# Reading a minibinder interface with the Mesotoga S23 ribosomal protein

The target is the S23 ribosomal protein from Mesotoga: MSFGFKNLEVWKVSKSFAKDVYELTSSFTSDEKFGLVAQLRRAAISVMSNIAEGAGRKHKKEFDHFLYLARGSLNEALAQLEISFEFGYLNRDQLDLIEKKAESINRMLWKLSKSLEKSEDR

The starting design is a 91-residue minibinder: GLREALLDLRRTARAAEEDDPEDRRRVRRAIREVIRAARAYRAENAGSRERVKLANAIVVIMRRALRGVLAWYPVDTRPYALSVIFRFLDQ

Folding the sequences together gives this model.
Amino acid sequence: MSFGFKNLEVWKVSKSFAKDVYELTSSFTSDEKFGLVAQLRRAAISVMSNIAEGAGRKHKKEFDHFLYLARGSLNEALAQLEISFEFGYLNRDQLDLIEKKAESINRMLWKLSKSLEKSEDR
Amino acid sequence: GLREALLDLRRTARAAEEDDPEDRRRVRRAIREVIRAARAYRAENAGSRERVKLANAIVVIMRRALRGVLAWYPVDTRPYALSVIFRFLDQ
Repeated sequence: MSFGFKNLEVWKVSKSFAKDVYELTSSFTSDEKFGLVAQLRRAAISVMSNIAEGAGRKHKKEFDHFLYLARGSLNEALAQLEISFEFGYLNRDQLDLIEKKAESINRMLWKLSKSLEKSEDR
Repeated sequence: GLREALLDLRRTARAAEEDDPEDRRRVRRAIREVIRAARAYRAENAGSRERVKLANAIVVIMRRALRGVLAWYPVDTRPYALSVIFRFLDQ
């Protein structure tokens, strides 16, 4: 039986990560000065949507390109979560929990990309 | 200063190819220069809580990038967290 992107563990975790980002940023104060809410939410959605887009592609090389884009979005979100913590919008426990999920996604993306590279690099 | 180091990092990262060892060395060097500049900026701006907070965040972000430099692509397409940092610096 074929698997769609919804069966990819990395997509499931990235969806959960995006939900966590939305929940965390819903409590940021309305006078937030740096556009962190909009940028974090966009970065989090981009992780999961790039995975899904890549998984729908016919060729492994295209899939790998979208995994590359997803990793970039994840790194952007991580940097913005750190800024959010330093400015007091997140506490240490919130940061630690969401960073562990992001690191798990990063490892899964790397492993998936490596598996596609082996197929390509014979 | 800090602004110049960040601009240099962005230019260097955008020009870098992820599999080129020399490009990886250049990007790592640029990241280290940002860390140095952020610490100097923090010292110069010790009277400003917001600027100290920003400098601290930049150091942490750059140390994470240094640890996972290869995962900090595609740097050639987007200034990830840098847009937020520049917005603050331009206040």

The target site is mostly helical, combining nonpolar residues (Phe34, Leu36, Ala79, Ile83, Phe87) with Tyr68 and several glutamates. The binder faces it with helices 3 and 4 and nearby loops. Every structure and outcome here is a model's prediction, with no lab measurement behind it. Each variant is compared with its parent, the best design so far.

## 1. V60I and R64G

Problem: What happens when helix 3 takes V60I and R64G?

Solution: A large loss of binding is predicted. In the parent, Val60 rests on target Glu82, and Arg64 forms salt bridges with target Glu99 and Glu103. The variant cannot be placed reliably. Glycine may loosen the helix and remove polar contacts, or isoleucine may crowd the interface.

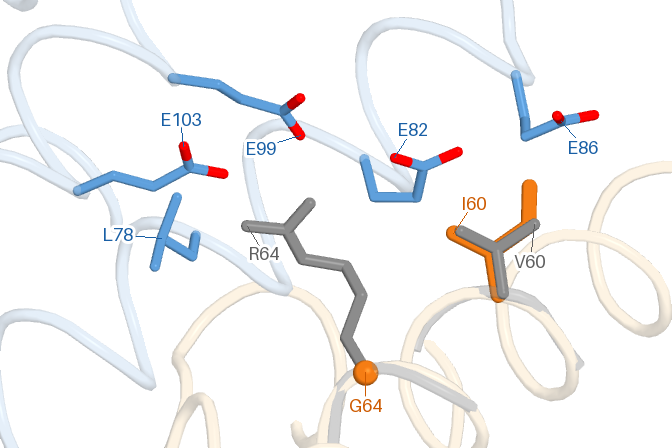
R64G and V60I overlaid on the parent's pose near target Glu82, Glu99 and Glu103, with old side chains gray, new ones orange and target residues blue. Only one of the repeated predictions is pictured each time, with dashes for its possible hydrogen bonds; some don't hold up in repeat predictions, and the text doesn't count them.

## 2. V84Q

Problem: How does V84Q, on helix 4, fare?

Solution: It is predicted to impair binding severely. Binder Val84 nestles against target Leu36 and Ile83, whereas glutamine leaves the docking uncertain. A longer, polar side chain probably fits poorly in this tight space.

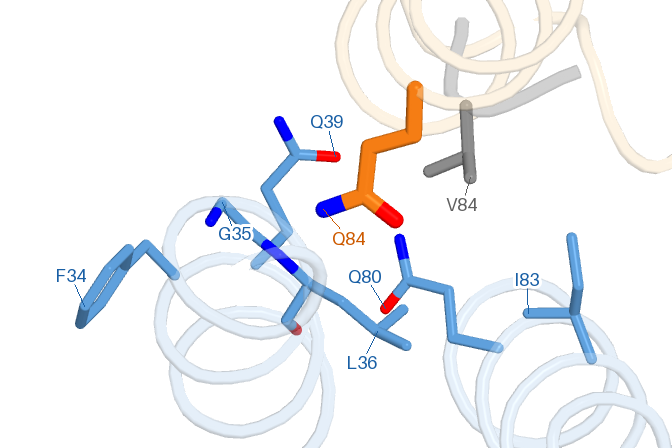
V84Q among target Leu36, Gln39, Gln80 and Ile83.

## 3. Y80W and Q91V

Problem: What do Y80W on helix 4 and Q91V at the C-terminus do?

Solution: They bring a predicted loss. Binder Tyr80 lies against target Glu76, while Gln91 has no lasting partner. Tryptophan may be too bulky, but the variant has no dependable pose and neither mutation is tested alone.

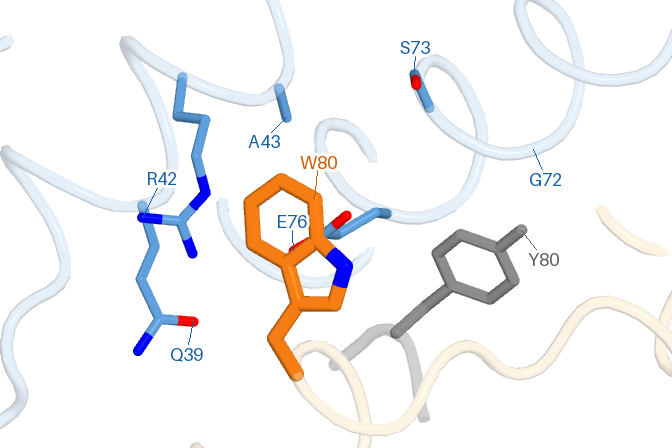
Y80W overlaid on the parent's pose, near target Gln39, Gly72 and Glu76.

## 4. E50Y and V60A

Problem: How does helix 3 respond to E50Y and V60A?

Solution: The pair is predicted to improve binding greatly. Binder Glu50 only grazes target Phe87, but Tyr50 packs against both that ring and target Phe34. Ala60 eases away from target Glu82.

The whole binder shifts: its Asp19 pairs with target Lys114, Asn56 meets target Glu86, and Val84 trades target Ile83 for Glu76. Binder Trp72 and Phe88 leave target Asn75 and Phe87, respectively. Removing a negative charge beside aromatic rings could help, as could making room at position 60. Both mutations carry forward in the new parent.

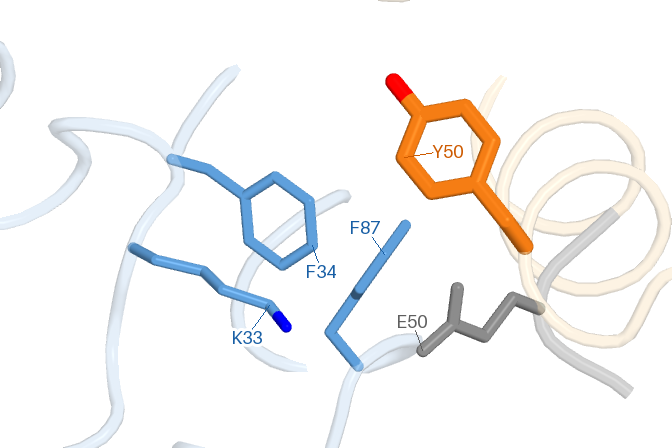
E50Y beside target Lys33, Phe34 and Phe87.

## 5. A60E and R87H

Problem: What follows from A60E on helix 3 and R87H on helix 4?

Solution: Binding is predicted to suffer. Binder Glu60 presses against target Glu82, where like charges probably repel. Arg87 hydrogen-bonds to target Gln39, but the shorter His87 merely brushes target Phe34. Either change could be responsible.

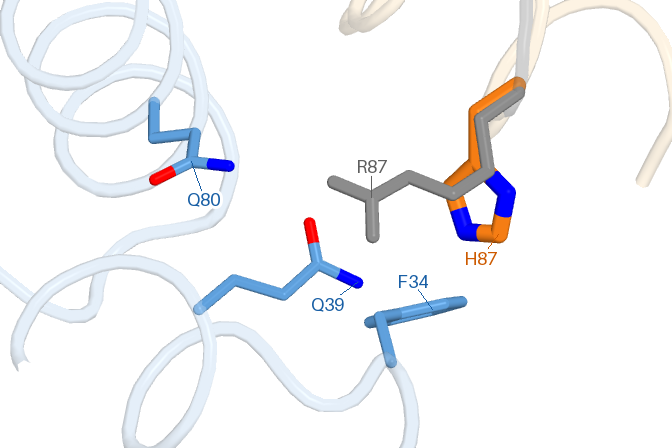
R87H near target Phe34, Gln39 and Gln80.

## 6. K53I and W72F

Problem: Does K53I on helix 3, with W72F in the following loop, change binding?

Solution: The result is a predicted loss. Binder Ile53 keeps lysine's contact with target Phe87 and adds target Glu86, which binder Asn56 no longer touches. Phe72 loses tryptophan's packing against target Trp110. The lost contacts may outweigh the new one.

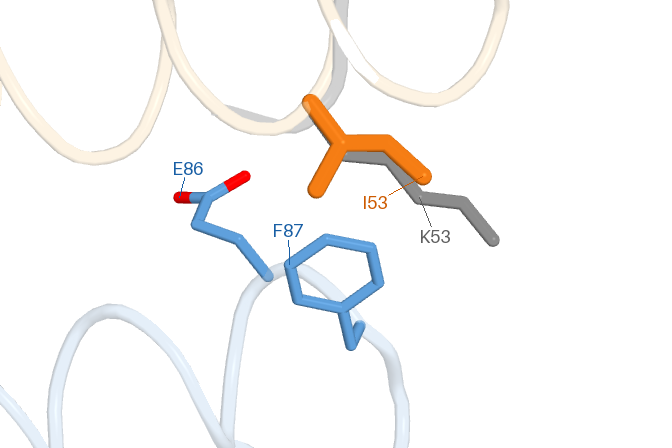
K53I beside target Glu86 and Phe87.

## 7. I61S and D76N

Problem: What about I61S on helix 3 and the loop mutation D76N?

Solution: A steep predicted loss follows. In the parent, Ile61 covers target Ala79 and Glu82, while Asp76 only skims target Tyr68. The variant finds no convincing pose. Losing isoleucine's nonpolar bulk is a plausible cause, though D76N may contribute.

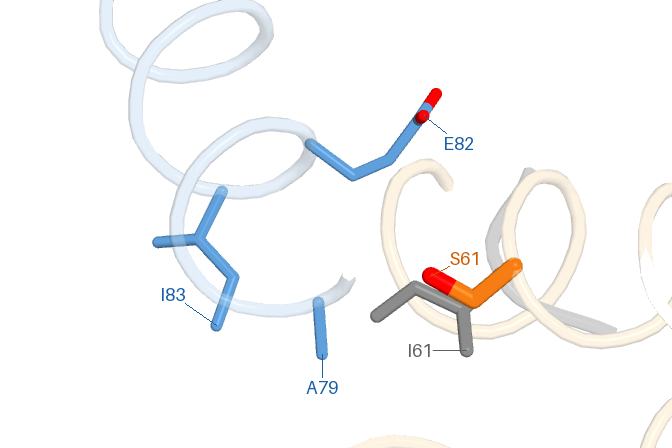
I61S near target Ala79, Glu82 and Ile83.

## 8. Y50R and Y73G

Problem: What comes of replacing two tyrosines through Y50R and Y73G?

Solution: Together they are predicted to impair binding. Binder Arg50 retains target Phe87, but both it and binder Phe88 lose target Phe34. In the loop, Gly73 gives up tyrosine's contact with target Asn75 and may add flexibility. Binder Leu70 gains target Leu78, apparently without compensating.

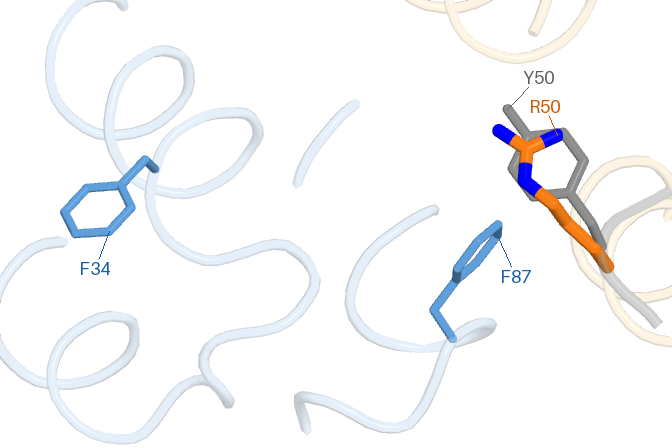
Y50R beside target Phe34 and Phe87.

## 9. V84K

Problem: How does a positive charge from V84K suit helix 4?

Solution: The predicted loss is large. The parent's Val84 sits against target Glu76, Ala79 and Gln80. Lysine keeps only the glutamate, without a salt bridge, and binder Phe88 leaves target Leu36. As with glutamine, a long polar side chain seems ill suited here.

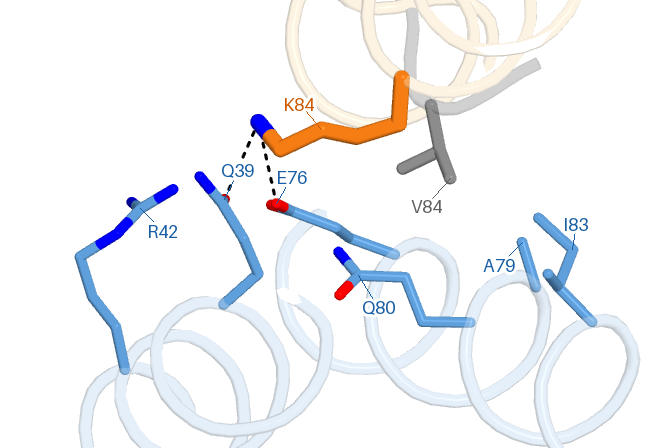
V84K among target Glu76, Ala79, Gln80 and Ile83.

## 10. R78K

Problem: Does R78K, early in helix 4, make a difference?

Solution: Predicted binding is essentially unchanged. Neither arginine nor lysine holds a target contact, and both are long and positive. A new backbone hydrogen bond between binder Val75 and target Tyr68 brings no evident benefit, so the parent stays.

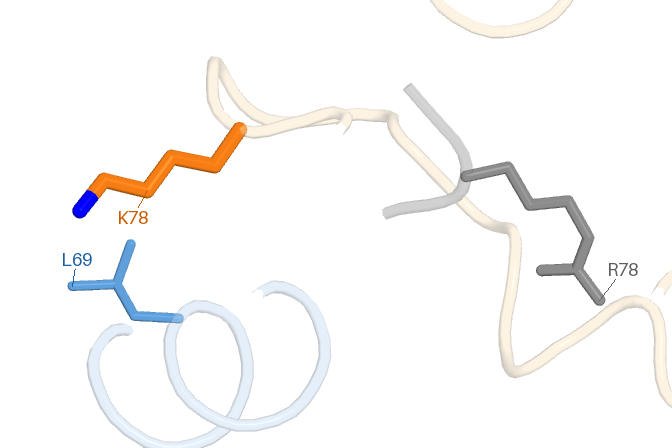
R78K near target Leu69, with the parent overlaid on the variant's pose.

## 11. R64N

Problem: What does R64N do opposite the target's glutamates?

Solution: The prediction holds level. Binder Arg64 lies against target Leu78 and forms salt bridges with target Glu82, Glu99 and Glu103. Asn64 instead hydrogen-bonds to the first two glutamates, suggesting that a neutral donor can stand in for the charge. The parent keeps arginine.

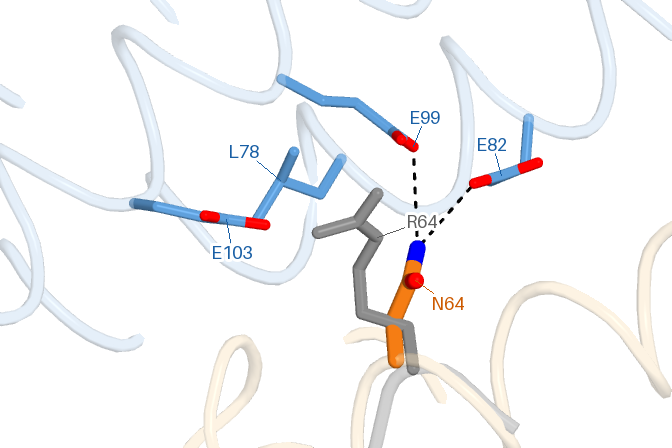
R64N among target Leu78, Glu82, Glu99 and Glu103.

## 12. D19P and S83V

Problem: How do D19P in a loop and S83V on helix 4 fare?

Solution: They are predicted to impair binding sharply. Proline removes binder Asp19's salt bridge to target Lys114, while binder position 83 has no steady partner either way. Binder Tyr50, Asn56 and Phe88 also lose target Phe34, Glu86 and Leu36, respectively, so the disturbance may spread beyond the mutated sites.

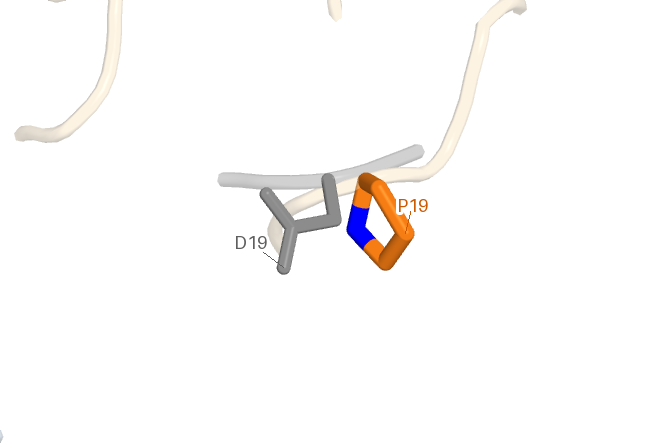
D19P, with the parent overlaid on the variant's pose and no target residue close enough to draw.

## 13. R87A

Problem: What is the effect of R87A alone?

Solution: It causes a large predicted loss. Alanine has no lasting target contact, whereas binder Arg87 hydrogen-bonds to target Gln39. Binder Val84 also slips off target Ala79, although Gln91 gains target Phe34. A large side chain here may help seat helix 4.

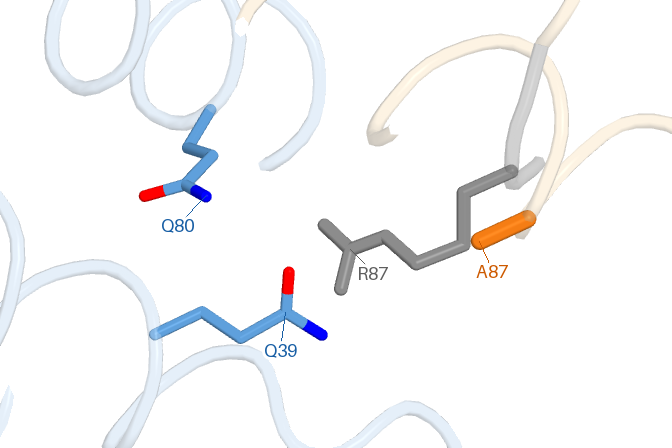
R87A near target Gln39 and Gln80.

## 14. E18Y and F88M

Problem: What happens with E18Y in a loop and F88M on helix 4?

Solution: Predicted binding falls steeply. Binder Glu18 lightly touches target Arg71, Trp110 and Lys114. Tyr18 holds none of them, and neighboring Asp19 loses its salt bridge. Met88 keeps target Phe34 and Ile83 but exchanges Leu36 for Phe87. A flexible chain may fill this patch less well than a ring, though the two effects cannot be separated.

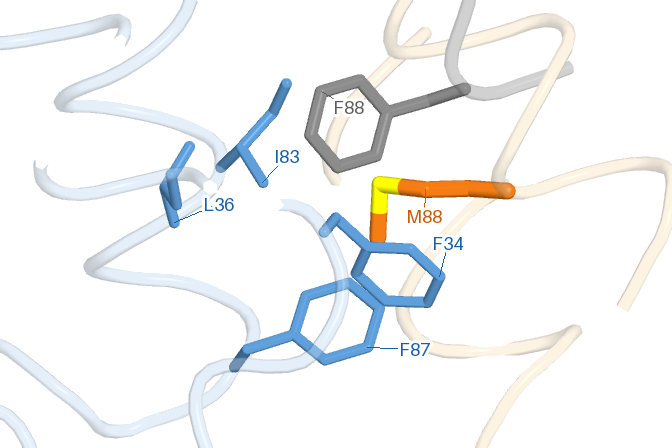
F88M among target Phe34, Leu36, Ile83 and Phe87.

## 15. R78I

Problem: How does the nonpolar replacement R78I fare?

Solution: It is predicted to improve binding. Binder Arg78 has no steady partner and Ile78 only brushes target Asn75, so direct contact explains little. Nearby, binder Tyr73 meets target Arg107, Pro74 meets target Trp110, and Asp76 forms a salt bridge with target Arg71, although Asp19 releases target Lys114. Isoleucine may help the preceding loop settle. This variant becomes the parent.

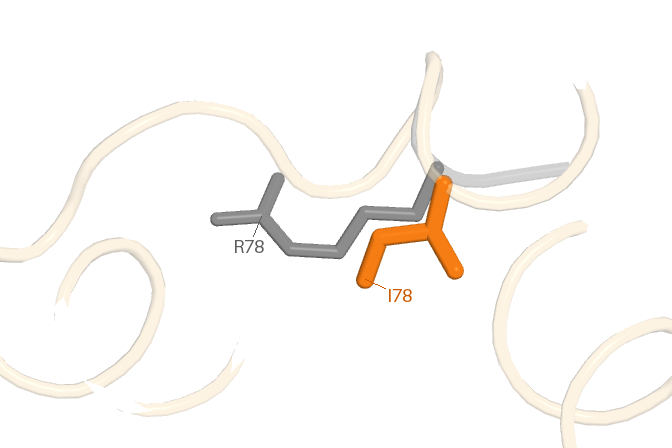
R78I, with no target residue near enough to be shown.

## 16. Y50R

Problem: What does Y50R do by itself?

Solution: Little change is predicted, and the parent stays. Binder Arg50 again keeps target Phe87 and loses Phe34. Arginine's flat, positive tip may suit an aromatic neighbor. This points toward Y73G as the trouble in variant 8, although the parents differ.

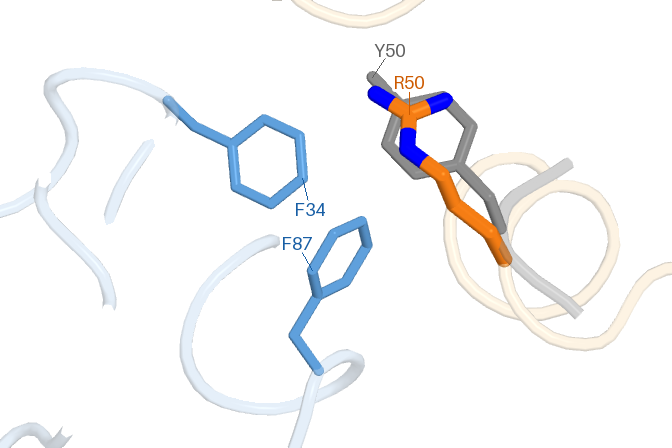
Y50R next to target Phe34 and Phe87.

## 17. Y80F and R87F

Problem: How does helix 4 take Y80F and R87F?

Solution: Predicted binding is about the same, and neither mutation is kept. Like tyrosine, binder Phe80 covers target Tyr68, Gly72 and Glu76, so the hydroxyl looks dispensable. This parent's Arg87 only grazes target Gln39, Glu76 and Gln80, and its replacement skims target Phe34. Given the alanine result, size may matter more than charge.

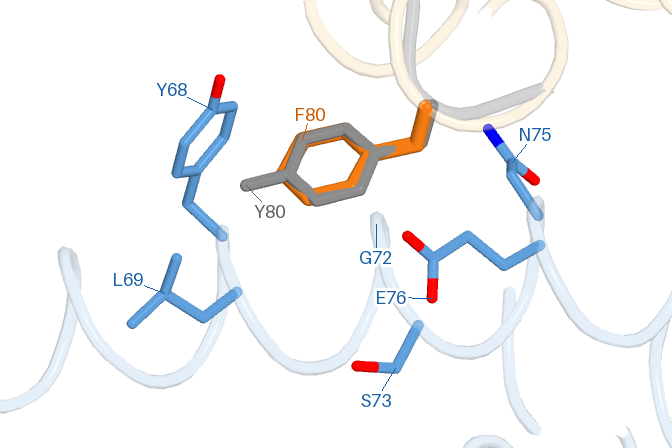
Y80F against target Tyr68, Gly72 and Glu76.

## 18. K53N and Y80H

Problem: Do K53N and Y80H shift the balance?

Solution: Neither a gain nor a loss is predicted, so the parent remains. Binder Asn53 preserves the contacts with target Glu86 and Phe87, and His80 those with target Tyr68, Gly72 and Glu76. Binder Arg87 adds a hydrogen bond to target Phe34's backbone. A single ring seems sufficient over the space that target Gly72 leaves.

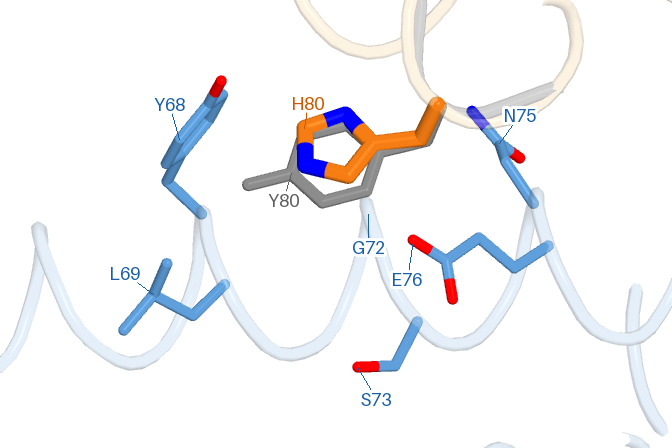
Y80H against target Tyr68, Gly72 and Glu76.

## 19. A57S and I78T

Problem: What do the hydroxyl groups of A57S and I78T bring?

Solution: They yield a predicted loss. On helix 3, Ser57 touches target Ile83 and Glu86 just as alanine does, while binder Thr78 loses the faint contact with target Asn75. The contacts explain little, but burying a hydroxyl or undoing isoleucine's effect could be costly.

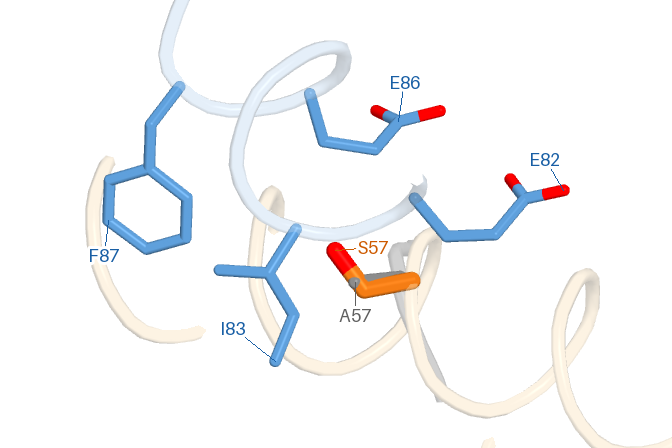
A57S among target Glu82, Ile83, Glu86 and Phe87.

## The final design

Variant 15 is the best overall. It carries E50Y, V60A and R78I, with a confidently modelled interface and a large predicted gain over the start.

Its sequence is: GLREALLDLRRTARAAEEDDPEDRRRVRRAIREVIRAARAYRAENAGSRYRVKLANAIVAIMRRALRGVLAWYPVDTIPYALSVIFRFLDQ

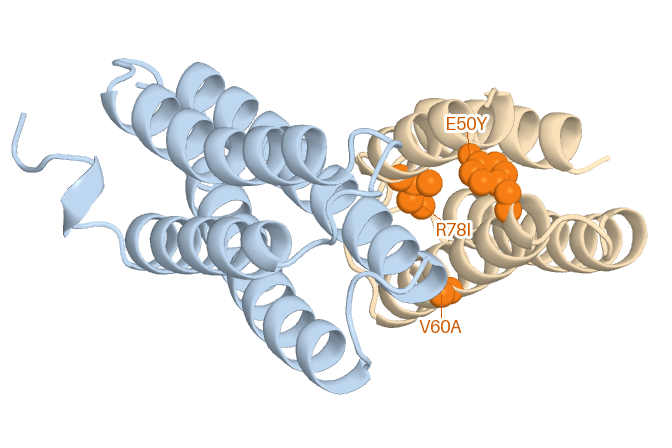
The final complex, with the target pale blue, the binder pale orange, and the E50Y, V60A and R78I side chains as orange spheres.

## What this target wants

The predictions favor a nonpolar core of binder Ala57, Ile61, Val84 and Phe88, running across target Ala79 and Ile83 to Leu36 and Phe34. The case for compact Val84 is clearest, since the others change only in pairs.

Around that core, they favor tyrosine or arginine at binder position 50, a small residue at 60, a hydrogen-bond donor at 64, a single aromatic ring at 80 and a large side chain at 87. Isoleucine is preferred at binder position 78, perhaps because it helps the Tyr73 to Asp76 loop engage.

They argue most directly against long polar side chains at binder position 84 and alanine at 87. Paired mutations also caution against an acid facing target Glu82, tryptophan at binder position 80, and glycine at 64 or 73.